Changing a nanobody against a bacterial bAvd-like domain

The starting design was a 118-residue nanobody lying across a mostly helical face of its target, a bacterial bAvd-like domain-containing protein. Every structure and outcome described here was computed, and nothing was measured.

Target sequence: MNDLDIPIFKKTYELYKTFYAIRQTVPKQDRYALWQKCENMLLDIMEHIMIGGQVPKQQKLPFLEKASTEINMFRIFVRLAKDIKAIDTKKYILLQEHIDEIGRMLGGWIKSIKDGR

Starting nanobody: QVQLVESGGGLVQAGGSLRLSCAASGSTDDIMLMGWYRQAPGKQRDFLAVIGRRGGTAYADSVKGRFTISRDNAKNTAYLQMNSLKVEDTAVYYCAAETIPGPGFDYWGQGTQVTVSS

Structure prediction before any mutation:
């Protein structure tokens, strides 16, 4: 079992909980469009991290790179949510702090796999 | 609690096909990953395939193109379609499941024997 997958998954799970709690404050017009798209991205990120954790080392990289791409897309959509005022600056900052930490952790995991080839 | 029961194992001629099933019961809403492993006598348990609730899949290189994992979330069942079977595929095949949150696979079935004869 890879020691890096558990912390990254836990952090992504906490991001999802934070994201979910914000949903009720998002205007209805954005809740079922932009916000739903963001939720689907988070669920996909969690699944790719879990698969990456369970597969042998030589097969991990495609899933981790997919998760990394997805967290970067999620970052952009959260910024869009702030720009269109679907969330306020406080909620934006809170989500971005989680996103930044997960991105750094995924980047570190990917680097570890590439360096250990 | 999750219980896993494998079925579909047996004796098959080389070049033949088998479809294994793994039925999950209990707290199945928590199952995120289901996977298949195998263990030949005197060898370590080998990863074969894994599938996520949202459809992501991965395969061991040794079975890519011959084996296909699938799942039916409504039936809480995972399947392993095994084609072009070889004598080297002879092993006990195990189903595994992982819930959220948690490290590794938390639940394992009892195993089902697959024997491929020449």

Residues are numbered sequentially along each chain, not by an antibody scheme. In CDR1, M32 and L33 rested on the target's M50, with L33 also reaching I51 and Q54. The CDR2 backbone hydrogen-bonded to the target's E47, while R54 formed a salt bridge with the target's D44. CDR3 touched the target's I6, F9, M50 and Q54, and framework residue F47 lay against the target's V55 and P56. Each step altered the incumbent, the best design so far, and was compared with it.

Step 1, A58S+P103A, reduced predicted binding. In CDR2, serine still met the target's F63, but put a polar hydroxyl beside an aromatic ring. In CDR3, alanine gave up proline's contact with the target's I6 and only grazed L4. Either change could have been responsible, and the starting design remained the incumbent.

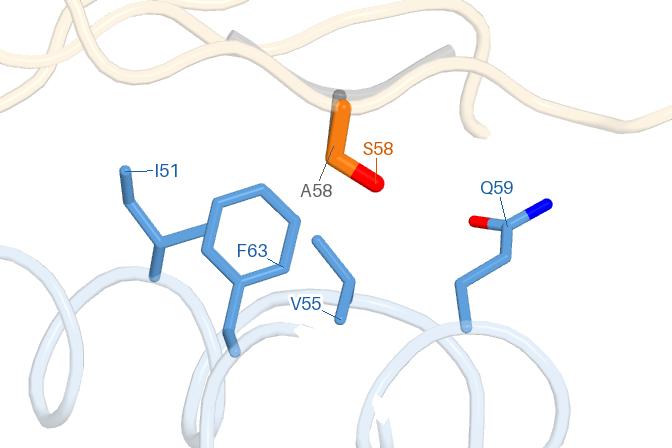
A58S is shown with the old side chain in gray, the new one in orange, and target residues I51, V55, Q59 and F63 in blue. In every panel, a dashed line is a polar contact in that particular model; only those that persist from model to model count as bonds in the text.

In step 2, R53N+G56T came out ahead in the prediction. N53 preserved the backbone hydrogen bond to the target's E47. Glycine 56 had offered only its backbone, whereas threonine added a further hydrogen bond to E47 and nestled against the target's H48, I51 and F63. Its hydroxyl and methyl groups suit such a partly polar, partly oily patch, although neither change was tested alone. Both were carried forward.

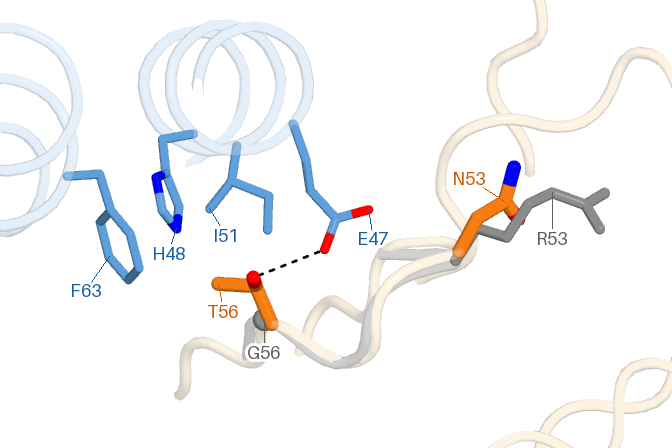
G56T and R53N are shown with target residues E47, H48, I51 and F63.

With L33F+F105I in step 3, the modelled interface deteriorated sharply. L33 had covered the target's M50, I51 and Q54, and CDR3's F105 had leaned on Q54. The variant could not be placed reliably, so there were no new contacts to interpret.

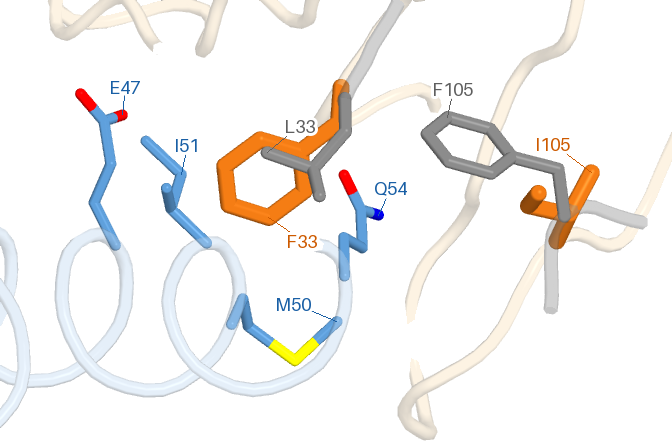
L33F and F105I are shown with target residues E47, M50, I51 and Q54.

Step 4, G52Y+Y59S, underperformed badly in silico. S59 kept its backbone bond to the target's Q59. Tyrosine 52 pressed on the target's E47, which glycine had only skimmed. Despite small gains elsewhere, L33 left the target's I51 and N53 lost its bond to E47, suggesting that the ring crowded CDR2 and its neighbors.

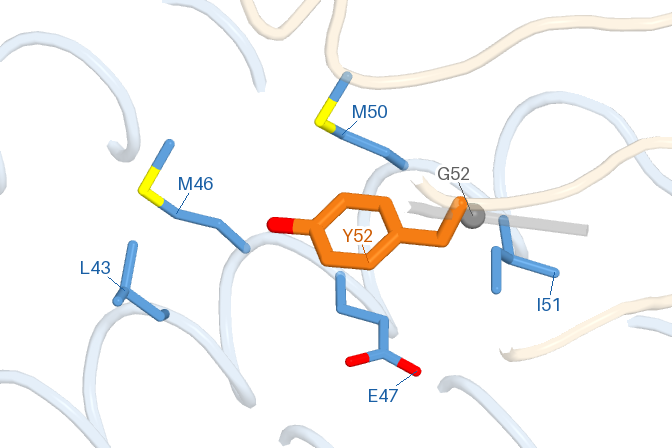
G52Y is shown with target residues L43, M46, E47, M50 and I51.

M32L+R54H, in step 5, fell far behind in the prediction, and no dependable pose emerged. M32 had touched the target's M50, while R54 had stretched along the target's L43 and E47 and paired with D44. Histidine is shorter and usually uncharged, so a lost salt bridge is plausible, though the leucine may also have contributed.

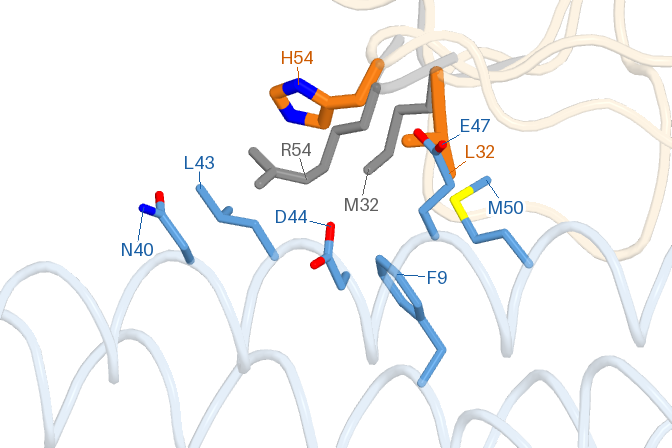
R54H and M32L, laid onto the earlier design's pose, are shown with target residues F9, N40, L43, D44, E47 and M50.

Step 6 combined R54I+E98D, and predicted binding was greatly reduced. Again the placement was uncertain. Isoleucine cannot form a salt bridge with the target's D44, and aspartate has less reach than CDR3's E98, which had touched the target's M50 and hydrogen-bonded to Q54. The two effects could not be separated.

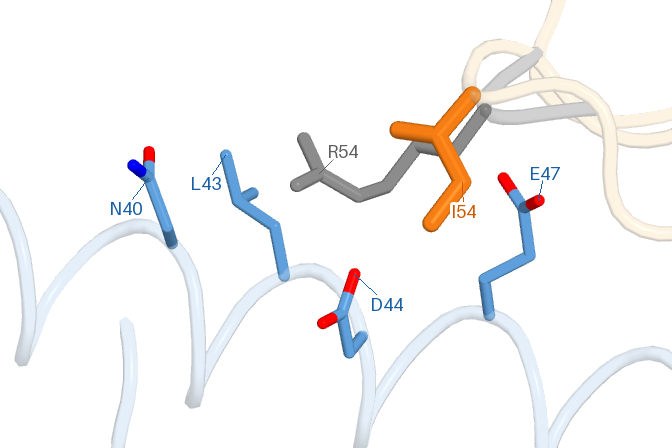
R54I is shown with target residues N40, L43, D44 and E47.

In step 7, F105V left predicted binding essentially unchanged. Valine only brushed the target's Q54, and L33 lost touch with that residue, but the nanobody's Y37 gained a hydrogen bond to it. The aromatic ring appeared dispensable, though the incumbent retained it.

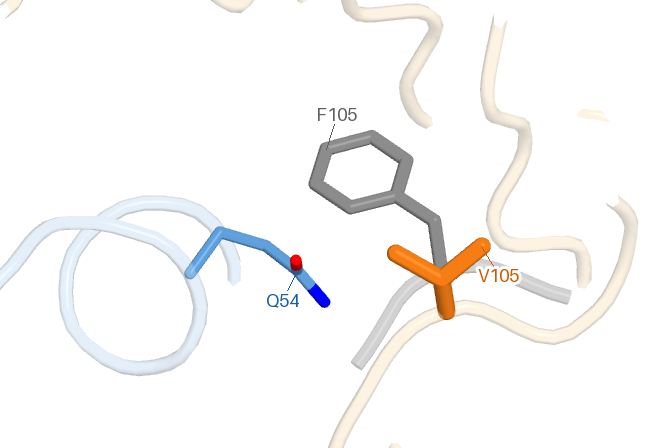
F105V is shown with target residue Q54.

P101T, in step 8, finished about level in the prediction. This CDR3 proline had rested on the target's F9 and M50, whereas threonine scarcely reached F9. The nanobody's L33 and E98 also stopped packing against the target's Q54. These contacts apparently mattered little in this design, and proline stayed.

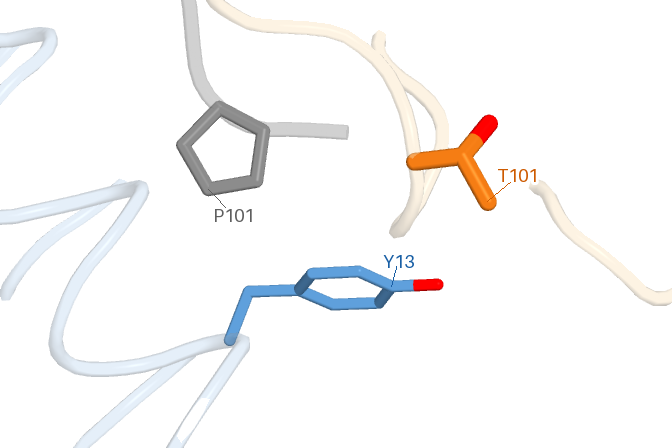
P101T is shown with target residue Y13, with the old binder laid onto the new pose.

Step 9 introduced L33H+T56V, and the modelled interface deteriorated severely. No trustworthy pose was found. Histidine brought a polar ring to a position facing the target's oily M50 and I51, while valine matched threonine's shape but lacked a hydroxyl to offer the target's E47. Either could have done the damage.

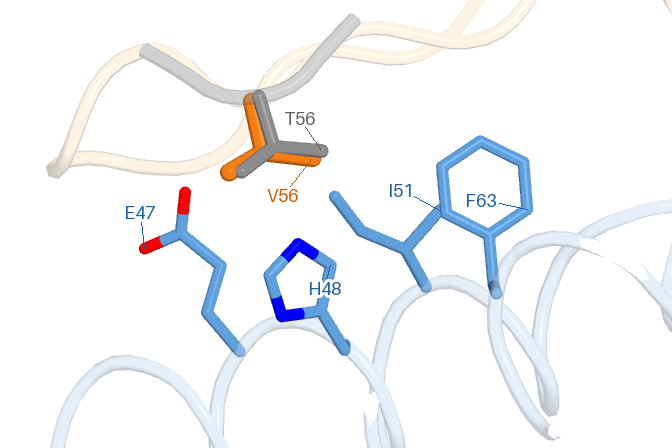
T56V is shown with target residues E47, H48, I51 and F63.

L33S alone, in step 10, greatly reduced predicted binding. It too could not be placed with confidence. Serine is small and polar, so it probably failed to cover the target's M50 and I51 as leucine had.

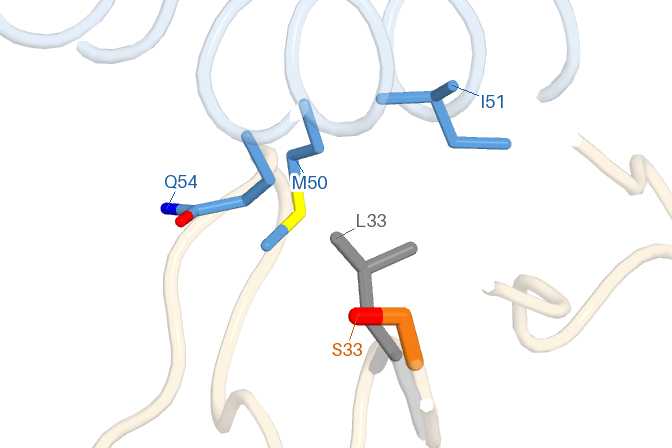
L33S, laid onto the earlier design's pose, is shown with target residues M50, I51 and Q54.

In step 11, G52T+E98D underperformed by a wide margin in silico. T52 hydrogen-bonded to the target's E47 and met I51, and the nanobody's R54 and D61 also gained contacts. However, D98 had no stable partner, L33 came away from the target's M50 and I51, and N53 lost its bond to E47. The resemblance to step 4 suggests that a side chain at 52 displaces more useful contacts than it makes, although the shortened residue 98 clouds that reading.

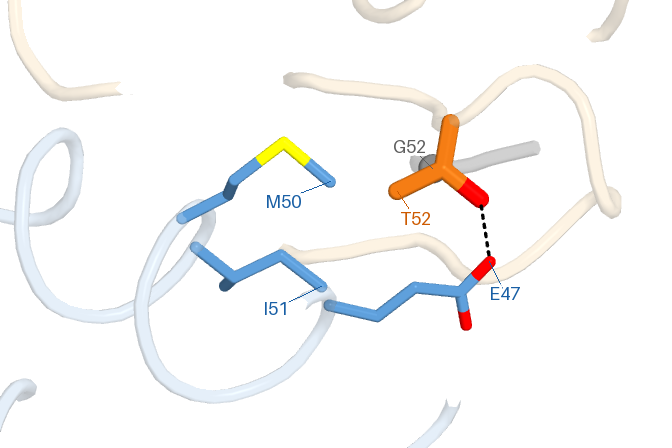
G52T is shown with target residues E47, M50 and I51.

Step 12, M32R, improved predicted binding. Arginine lay against the target's M50 as methionine had, presumably through the hydrocarbon part of its side chain. P101 gained contact with the target's Y13 and M46, while G55 lost its backbone bond to E47, and L33 and E98 ceased packing on Q54. No salt bridge appeared, so the benefit may have come from how CDR3 settled. This variant became the incumbent.

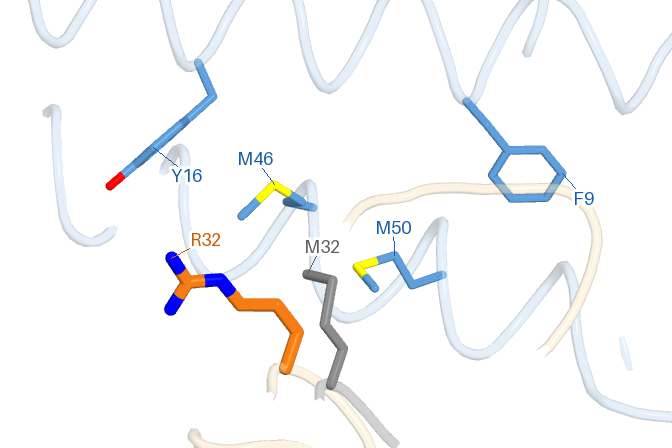
M32R is shown with target residues F9, Y16, M46 and M50.

Step 13 tried A58S alone, and it came out far behind in the prediction. The pose shifted, leaving serine against the target's T89 instead of F63, while V50 and T56 lost the target's I51 and H48, respectively. Together with step 1, this suggests that a small nonpolar residue suits the surface of F63 better.

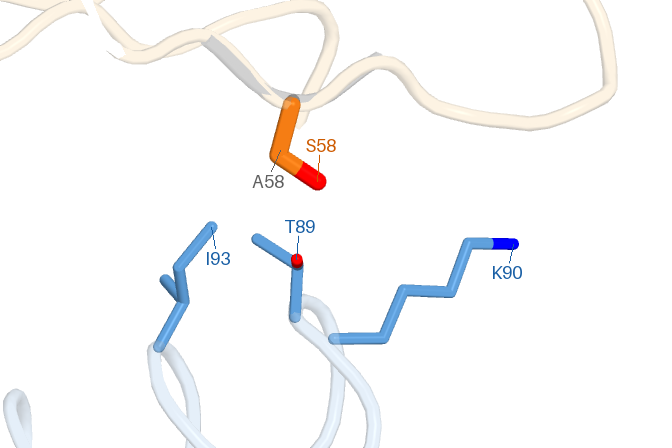
A58S is shown with target residues T89, K90 and I93, with the old binder laid onto the new pose.

L33F, isolated in step 14, made the modelled interface much worse. Leucine's hold on the target's M50 and I51 gave way to an unreliable placement. Since phenylalanine is also hydrophobic, its bulk or flat shape was the likelier problem.

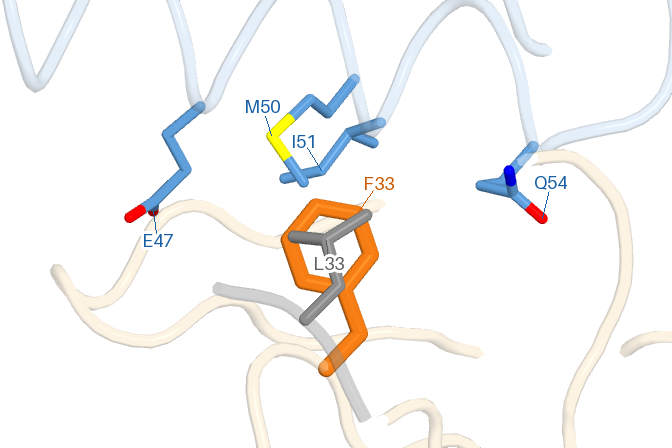
L33F is shown with target residues E47, M50, I51 and Q54.

In step 15, Y59H+E98Q outperformed the incumbent in silico. H59 kept the backbone bond to the target's Q59, and framework residue D61 gained a hydrogen bond there. Q98 retained glutamate's contacts with the target's M50 and Q54. Glutamine has the same reach without the charge, which may suit a place beside methionine, but the nearly unchanged contacts do not reveal which change helped. Both were kept.

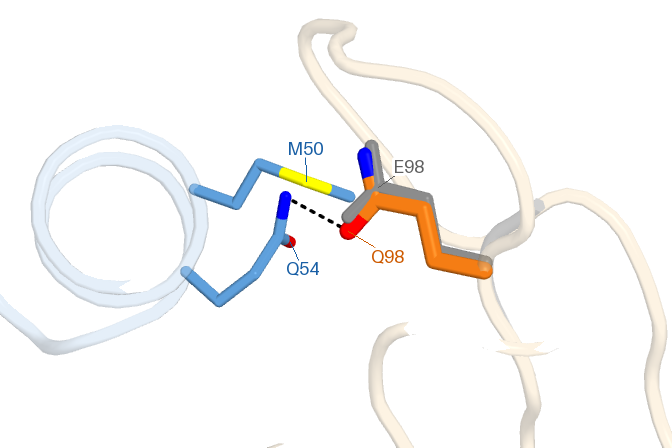
E98Q is shown with target residues M50 and Q54.

With L33F+F105S in step 16, predicted binding dropped steeply. This time F33 did sit on the target's M50 and I51, and also reached E47. However, S105 made no lasting contact, and both R32 and P101 lost the target's M46. The larger ring may have unsettled its neighbors, though serine could share the blame.

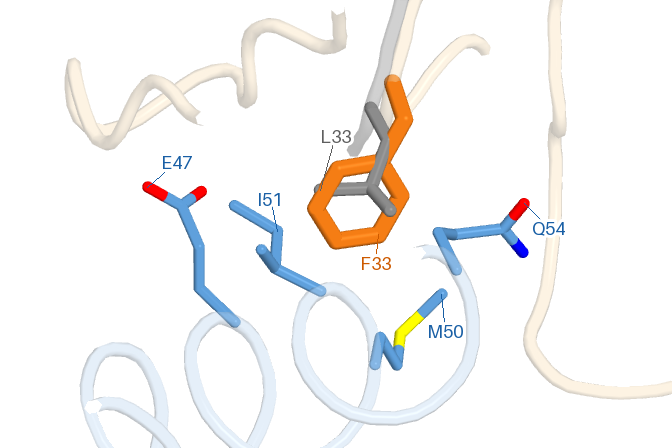
L33F is shown with target residues E47, M50, I51 and Q54.

The best design was therefore that of step 15, carrying M32R+R53N+G56T+Y59H+E98Q. It came out far ahead of the start in the prediction, with a confidently modelled interface.

Final nanobody: QVQLVESGGGLVQAGGSLRLSCAASGSTDDIRLMGWYRQAPGKQRDFLAVIGNRGTTAHADSVKGRFTISRDNAKNTAYLQMNSLKVEDTAVYYCAAQTIPGPGFDYWGQGTQVTVSS

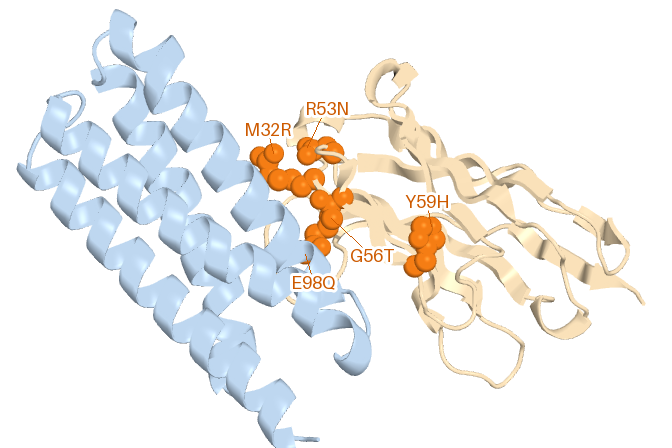
The whole final complex is shown with the target in pale blue, the binder in pale orange, and side chains that differ from the start as orange spheres.

The predictions favor a binder that covers the target's M50 and I51 with leucine at 33 and surrounds the target's E47 with hydrogen bonds from CDR2. In that loop they favor glycine at 52, threonine at 56, a small nonpolar alanine at 58 against the target's F63, and a long, positive arginine at 54 for the target's D44. Arginine suits position 32, and glutamine at 98 reaches the target's Q54. Only for 32, 33 and 58 do single changes support these preferences. Positions 101 and 105 appear more forgiving, having tolerated threonine and valine. The predictions argue against aromatic or polar residues at 33 and serine at 58, and, less certainly, against added bulk at 52, replacing arginine at 54, or shortening residue 98.